# Shaping a nanobody against a RelE/ParE family toxin

The target is a type II toxin-antitoxin system RelE/ParE family toxin from Curtobacterium: MEIDWPREFNDQLDRLEADTSPRGRRRLQLLTFMLKRLRDLEEAPVQDTAMIKRVRQSRKHLVWRVSHPYVPGVALRVICWFPPTQDRVVVALFSGDKASMGDVFYDTVGTRADRLIDHWLDETKER

The starting binder is a nanobody (VHH): QVQLQESGGGLVQPGGSLRLSCAASGTRLRLLELGWYRQAPGKERELVASIFPTGDADYAESVEGRFTISRDNVKNTLYLQMNSLKPEDTAMYYCRDIIRGSWGQGTQVTVSS

Predicted complex (target, then binder):
């Protein structure tokens, strides 16, 4: 897969890189692990796997979440979208740490994903 | 889209040194993990070294202590300092954006007496 992301994802990357604590470095490593998992996909998922699961709270788009192996005190998720018009593209929309937010992380997933999908489409639109 | 351009390869004697550079460019450029790979004739492309934006680096066992990877995050440039070169280091060297999977075109390093 070709991986891309909207400009807003860079703000999350900046915050992760700025945290030089051991926890911050671990979060950056886990984020890059999840991005490589998405890049290594040969096709968009059609059903849940151990690490990539459908986000049921999103009804407008087929939105997925990526997880990582267990790490104490860290539970990062990456919310992603597979554009239906581009067979080999995956878009990383945003991330969050479920360990600190719990299930609240999912409360606005649909609205947030829709906004970020629109922004990515605008950024990549041919002129 | 990320374009990667390597430079600094050439012919060098055993025990010599070279410094490779890789300039990254493109629209909406954002680099995370970067790496140097090499491919000798008839062999698979192998990781030589990788580096995070934080400066944390990893090396292949065959080059550890001889090669140093570094990066300039302001210039979006990746470097490989290669010291104590051996004939076994002869290969095409490639820069990679490891996260997006993009490759440079490569620069040839030839270590020969």
């Amino acid at each position: 897969m070709e991986i891309d992301w909207p400009r807003e994802f860079n703000d999350q990357l900046d915050r992760l890189e700025a945290d030089t604590s051991p926890r911050g470095r671990r979060r950056l490593q886990l984020l890059t692990f999840m991005l490589k998992r998405l890049r290594d996909l040969e096709e968009a998922p059609v059903q849940d796997t151990a690490m990539i699961k459908r986000v049921r709270q999103s009804r407008k788009h087929l939105v997925w979440r990526v997880s990582h192996p267990y790490v104490p005190g860290v539970a990062l998720r990456v919310i992603c979208w597979f554009p239906p018009t581009q067979d080999r593209v995956v878009v990383a929309l945003f991330s969050g740490d479920k360990a600190s937010m719990g299930d609240v992380f999912y409360d606005t997933v649909g609205t947030r994903a829709d906004r970020l999908i629109d922004h990515w489409l605008d950024e990549t639109k041919e002129r | 889209q990320v374009q990667l351009q390597e430079s600094g390869g050439g012919l060098v004697q055993p025990g010599g040194s070279l410094r490779l550079s890789c300039a990254a460019s493109g629209t909406r450029l954002r680099l995370l993990e970067l790496g140097w790979y090499r491919q000798a004739p008839g062999k698979e492309r192998e990781l030589v070294a990788s580096i995070f934006p934080t400066g944390d680096a990893d090396y292949a066992e065959s080059v550890e202590g001889r090669f140093t990877i570094s990066r300039d995050n302001v210039k979006n440039t990746l470097y490989l300092q290669m010291n104590s070169l051996k004939p076994e280091d002869t290969a095409m060297y490639y820069c990679r954006d490891i996260i997006r999977g993009s490759w440079g075109q490569g620069t040839q390093v030839t270590v020969s007496s």

The site joins the target's N-terminal strand and loop (E2 to P6) to a helical surface, where hydrophobic L13, L28 and L35 lie among acidic D14 and E17 and basic R25, K36 and R39. Numbering is sequential along each chain, without an antibody scheme. Target residues are identified as such, and all others belong to the binder.

Every structure and binding verdict here comes from computation rather than experiment. Each round alters the parent, the best design so far, and is compared with it.

## Round 1: R to K at position 30 and I to V at position 99

With these replacements installed, the nanobody is predicted to be a superior binder. In CDR1, K30 keeps the arginine's salt bridges to target D14 and E17 but no longer touches target W5. In CDR3, the smaller V99 still lies against target W5 and L35, gives up target T32 and K36, and gains a backbone hydrogen bond to target R39. Shorter side chains may let the loops settle closer. Both are carried forward.

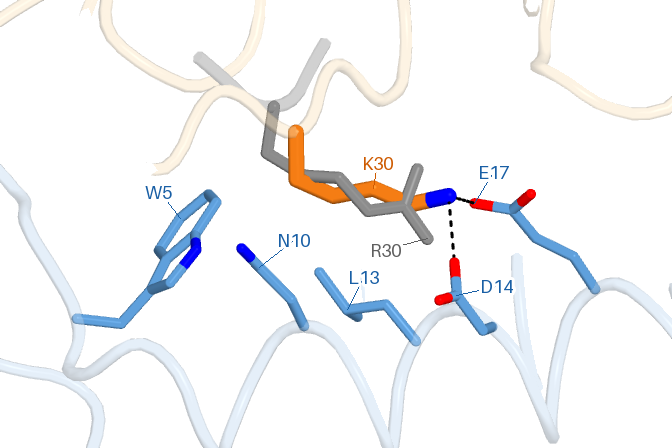
R to K at position 30 beside target W5, N10, L13, D14 and E17, with the old side chain gray, the new one orange and target residues blue. Throughout, dashed lines are the polar contacts of just the one model drawn; the text goes by what most predictions agree on, which may be fewer bonds.

## Round 2: L to H at position 29 and P to L at position 53

Predicted binding after these replacements is better than the parent's. L29 had no lasting contact, whereas H29 hydrogen-bonds to target D4 and rests on target W5, plausibly because its ring is both polar and flat. In CDR2, L53 meets target E17 and L28 as proline did, while neighboring T54 gains a backbone hydrogen bond to target R25. This variant becomes the parent.

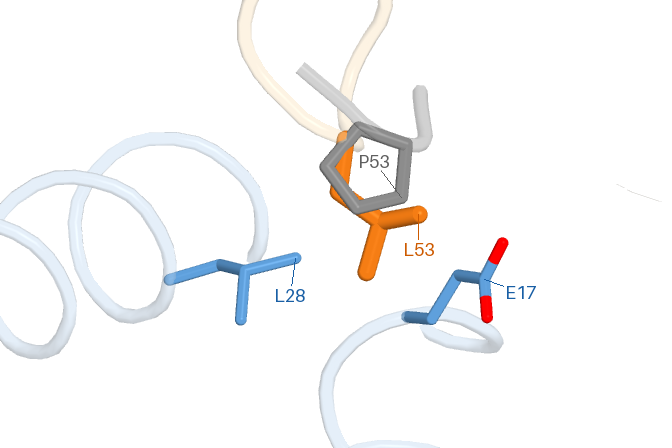
P to L at position 53 beside target E17 and L28.

## Round 3: R to K at position 28, K to W at position 30, L to G at position 32 and F to Y at position 52

After these replacements, the binder is expected to bind far more loosely. It cannot be placed reliably, so only the parent's contacts offer clues. Tryptophan cannot reproduce K30's salt bridges, and glycine removes the side chain covering target L13 and T32. The parent stays.

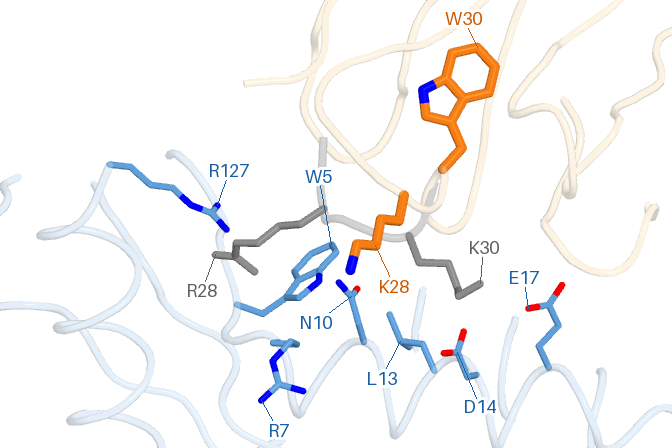
R to K at position 28 and K to W at position 30, laid onto the parent's pose, near target W5, N10, D14 and E17.

## Round 4: L to I at position 53 and R to G at position 100

The modelled interface after this pair is plausibly less stable. R100 formed salt bridges with target E2 and D4, hydrogen-bonded to the backbone of target I3 and lay against target W5. Glycine only grazes target I3 and R39, suggesting that this acidic strand needs a long, positive partner. I53 also loses target L28. Neither is kept.

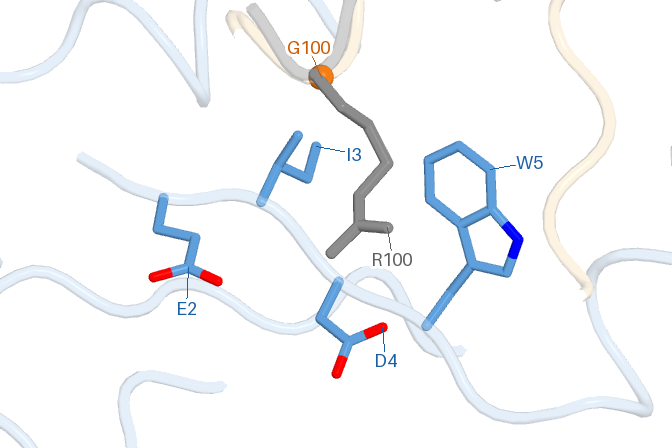
R to G at position 100 beside target E2, I3, D4 and W5.

## Round 5: E to L at position 33, F to N at position 52, T to W at position 54 and D to H at position 56

In this model, these replacements appear to leave the nanobody worse at binding. Two salt bridges go with the edited side chains, from E33 to target K36 and from D56 to target R25. N52 gives up phenylalanine's packing on target Q29 and T32, and W54 lacks threonine's hydrogen bonds. New packing, including L33 on target T32, seems not to compensate, and the parent stands.

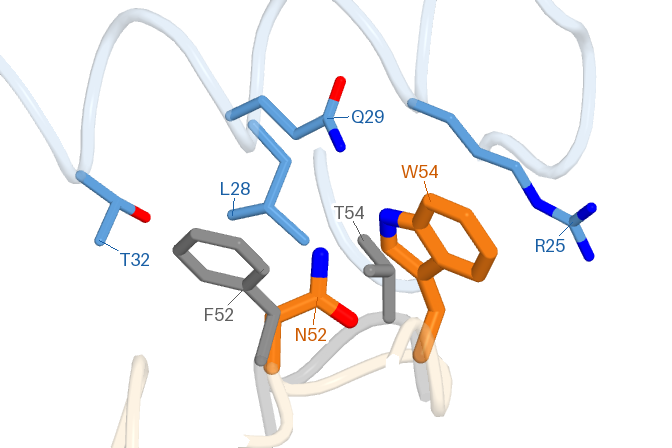
T to W at position 54 and F to N at position 52 beside target R25, L28, Q29 and T32.

## Round 6: R to L at position 28 and L to I at position 32

With this pair installed, the design is expected to prove an inferior binder. R28 formed salt bridges with target D4 and E123 and hydrogen-bonded to the backbone of target W5. Leucine keeps only a backbone hydrogen bond to target N10. Since I32 retains its predecessor's contacts, the missing arginine is the likelier cause. The variant is set aside.

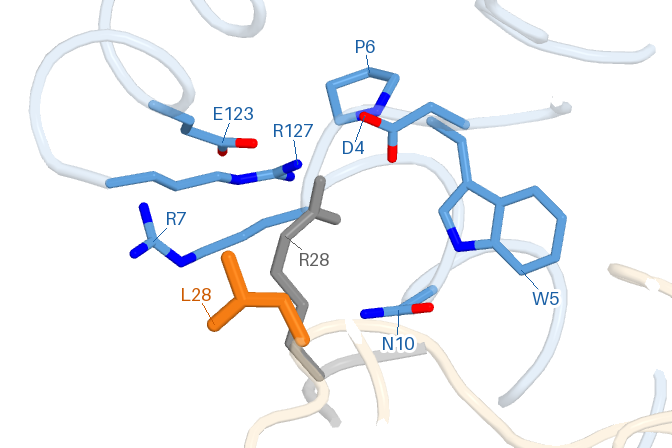
R to L at position 28 near target D4, W5, N10 and E123.

## Round 7: K to R at position 30, L to G at position 32, L to M at position 53 and T to D at position 54

Computed binding after these replacements is far worse than the parent's. No dependable binding mode emerges. Arginine at position 30 was accommodated in the starting design, so suspicion falls more on the others, including G32, which again strips away a hydrophobic side chain. None is retained.

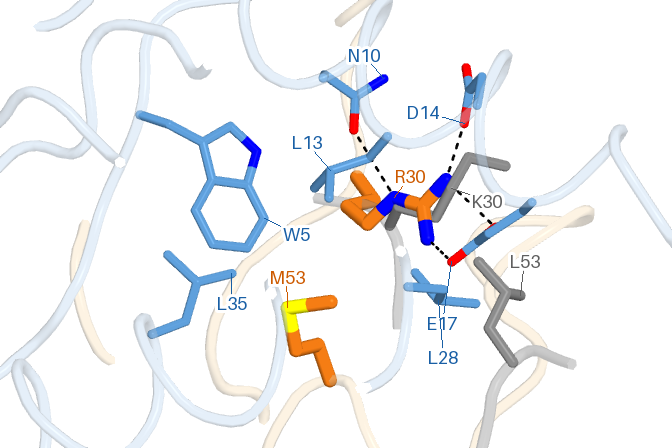
K to R at position 30 and L to M at position 53 near target L13, D14, E17 and L28.

## Round 8: L to D at position 53 and R to G at position 100

After this pair, the model suggests much looser binding. G100 again forfeits the arginine's hold on the target's strand. D53 swaps packing on target E17 and L28 for a negative charge close to target E17. Round 4 paired the same glycine with isoleucine and lost less, so repulsion plausibly adds to the damage. The parent is unchanged.

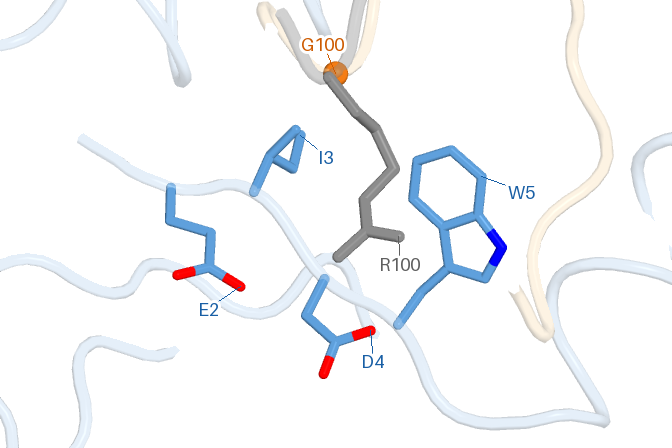
R to G at position 100 beside target E2, I3, D4 and W5.

## Round 9: H to N at position 29 and I to N at position 98

The predicted interface after these replacements is far less stable. N29 still touches target W5, but its hydrogen bond goes to target N10 instead of target D4. Next door, R28 loses its bonds to target D4 and W5, suggesting that position 29 helps align it. N98 preserves the backbone hydrogen bond to target R39. Both are dropped.

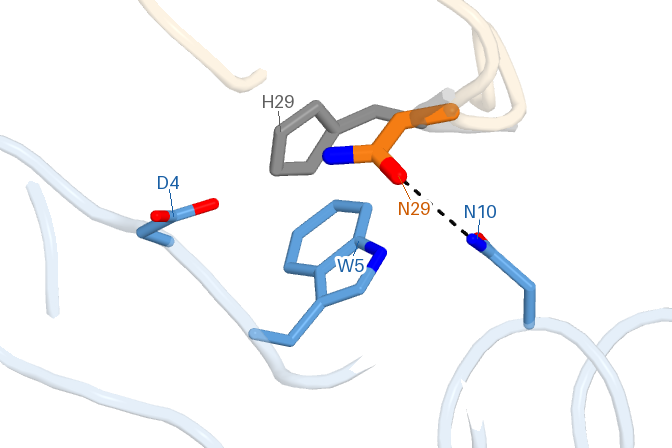
H to N at position 29 beside target D4, W5 and N10.

## Round 10: L to F at position 53, T to L at position 54, I to L at position 98 and V to P at position 99

In this model, these replacements appear to make binding much worse. The nanobody shifts on the target. Positions 98 and 99 both lose their backbone hydrogen bonds to target R39, perhaps because proline constrains the loop. F53 leaves target E17, L54 lacks threonine's hydrogen bonds, and R28 loses both salt bridges. The parent is retained.

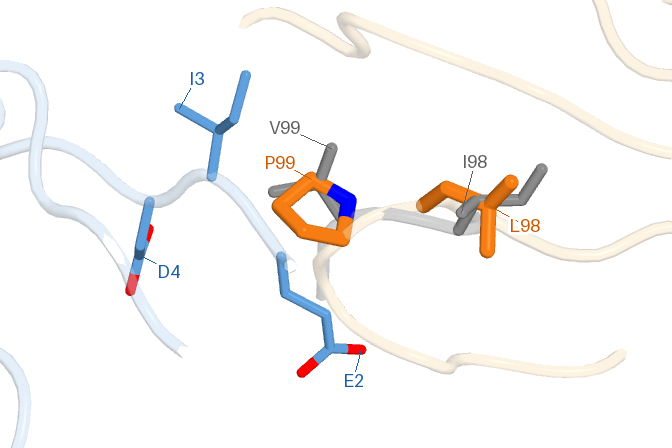
V to P at position 99 and I to L at position 98 near target E2, I3 and D4, with the parent laid onto the new pose.

## Round 11: R to G at position 28, L to Y at position 32, L to H at position 53 and I to V at position 98

With these installed, the nanobody is predicted to be a greatly inferior binder. Its placement is too uncertain to read contacts from. Glycine cannot supply R28's salt bridges, and polar rings may fit poorly where two leucines packed, but the causes cannot be separated. Nothing is carried forward.

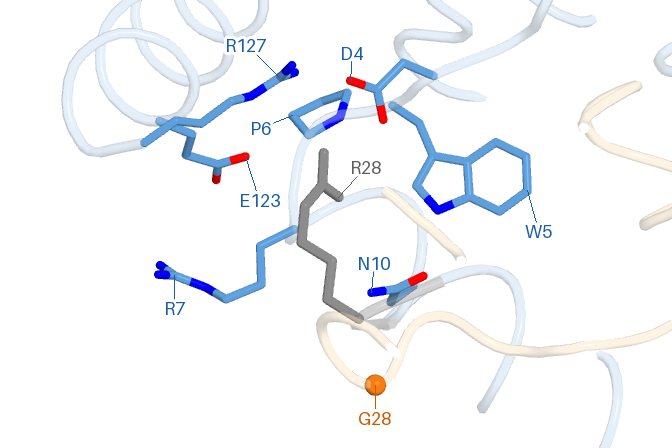
R to G at position 28 near target D4, W5, N10 and E123.

## Round 12: L to I at position 32, F to L at position 52, T to N at position 54 and R to L at position 96

Modelled binding after these replacements surpasses the parent's. I32 adds target W5 to its contacts with target L13 and T32, and L52 adds target L28 to target Q29 and T32. In CDR3, L96 makes no lasting contact but removes a positive charge from beside target R39. N54 loses threonine's hydrogen bonds and only touches target L28. Better hydrophobic fit and reduced repulsion may outweigh that loss, and all four enter the new parent.

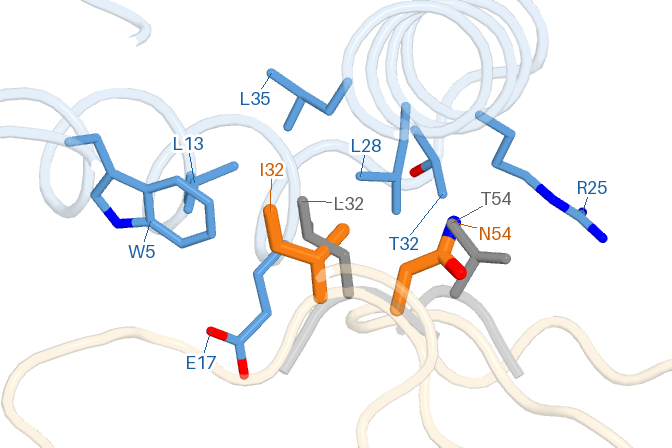
L to I at position 32 and T to N at position 54 near target W5, L13, R25, L28 and T32.

## Round 13: K to L at position 30 and N to R at position 54

After this pair, the binder is expected to hold far more loosely. The model finds no trustworthy arrangement. Leucine cannot pair with target D14 and E17 as lysine did, and R54 might be repelled by target R25, although both explanations are inferences. The parent stays.

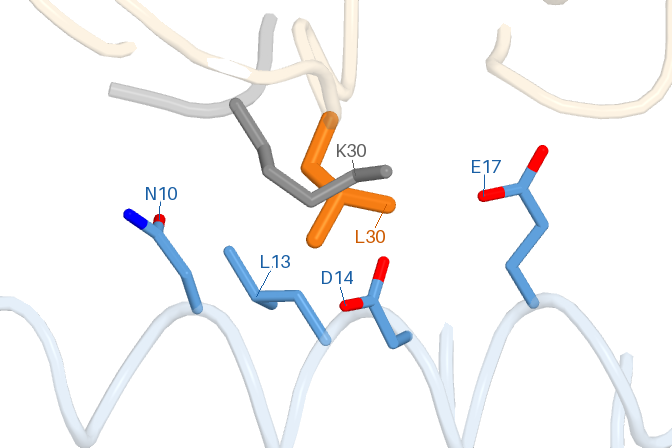
K to L at position 30 beside target N10, L13, D14 and E17.

## Round 14: H to W at position 29, K to R at position 30, N to W at position 54 and R to Y at position 100

The computed interface after these replacements is much less stable. No reliable complex is obtained. Three large aromatics may crowd the site, and Y100 cannot keep the arginine's salt bridge to target E2. All four are discarded.

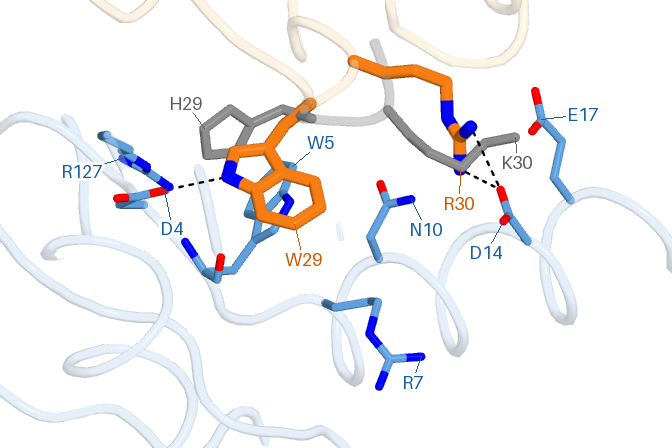
K to R at position 30 and H to W at position 29 near target D4, W5, D14 and E17.

## Round 15: L to F at position 52 and V to G at position 99

In this model, the pair appears to leave the nanobody far worse at binding. The binder moves, carrying F52 away from target L28 and Q29 toward target L35, K36 and R39. G99 loses valine's contacts with target W5 and R39, and R28 releases target D4. Earlier parents tolerated F52, which makes glycine the stronger suspect. Neither is adopted.

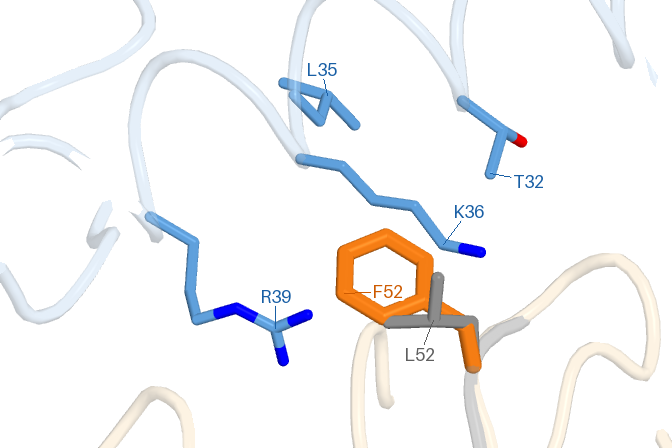
L to F at position 52 near target T32, L35, K36 and R39, with the parent laid onto the new pose.

## Round 16: H to F at position 29 and I to D at position 98

With this pair installed, the prediction is an inferior binder. F29 keeps the contact with target W5 but cannot hydrogen-bond to target D4. D98 gains salt bridges to target K36 and R39, yet adjacent V99 loses its hold on target W5 and R39. The new charge pairs seem not to repay these losses, and the parent remains.

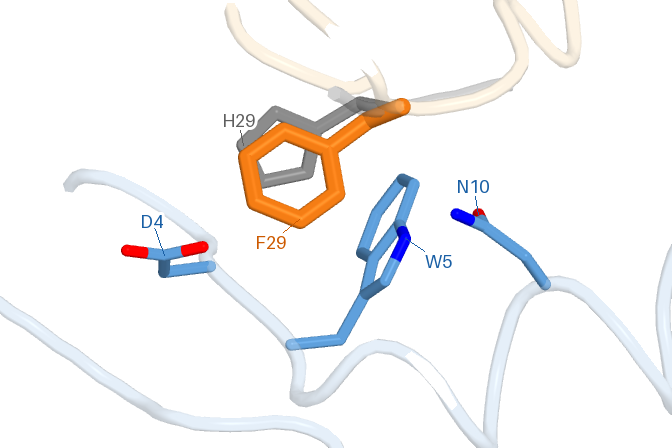
H to F at position 29 beside target D4, W5 and N10.

## Round 17: L to Y at position 53 and D to E at position 56

Predicted binding after these replacements falls far below the parent's. Y53 touches target E17 but loses target L13. The longer E56 trades the salt bridge to target R25 for a hydrogen bond to target Q29. These modest contact changes do not fully explain so large a drop. Both are rejected.

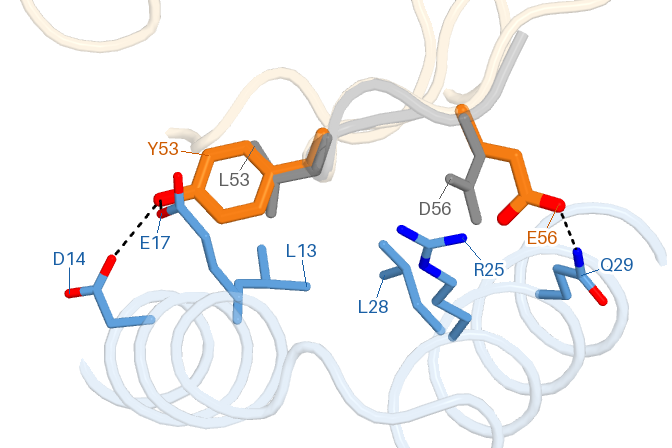
L to Y at position 53 and D to E at position 56 near target L13, E17, R25 and Q29.

## The resulting design

The best design comes from round 12 and includes the replacements of rounds 1 and 2: QVQLQESGGGLVQPGGSLRLSCAASGTRHKLIELGWYRQAPGKERELVASILLNGDADYAESVEGRFTISRDNVKNTLYLQMNSLKPEDTAMYYCLDIVRGSWGQGTQVTVSS

It is predicted to bind far better than the starting nanobody, through a confidently modelled interface that also includes a hydrogen bond from framework N73 to target E17.

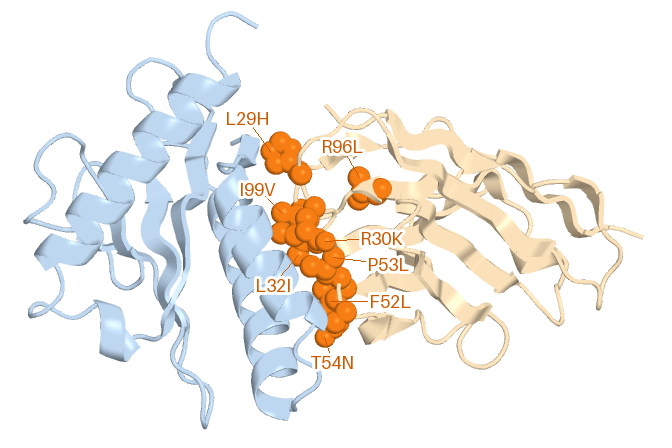
The final complex, with the target pale blue, the binder pale orange and side chains that differ from the start as orange spheres.

## What this target wants from a binder

Because replacements always came in groups, preferences at single positions are inferred. The predictions favor long, positive side chains facing the target's acidic patches: R28 for target D4 and E123, K30 for target D14 and E17, and R100 for target E2. Acidic E33 and D56 complement target K36 and R25. At position 29, histidine offers both a hydrogen bond to target D4 and a ring against target W5.

Between these charges, the predictions favor medium-sized aliphatic residues. I32, L52, L53 and V99 together cover target W5, L13, L28 and T32, while the backbone at positions 98 and 99 bonds to target R39. A neutral residue at position 96 avoids repelling that arginine.

The models argue against removing the positive charges at positions 28, 30 and 100, against glycine at position 32, glycine or proline at position 99, and an acidic or aromatic residue at position 53. New salt bridges offer no assurance of better predicted binding when existing contacts are lost alongside them.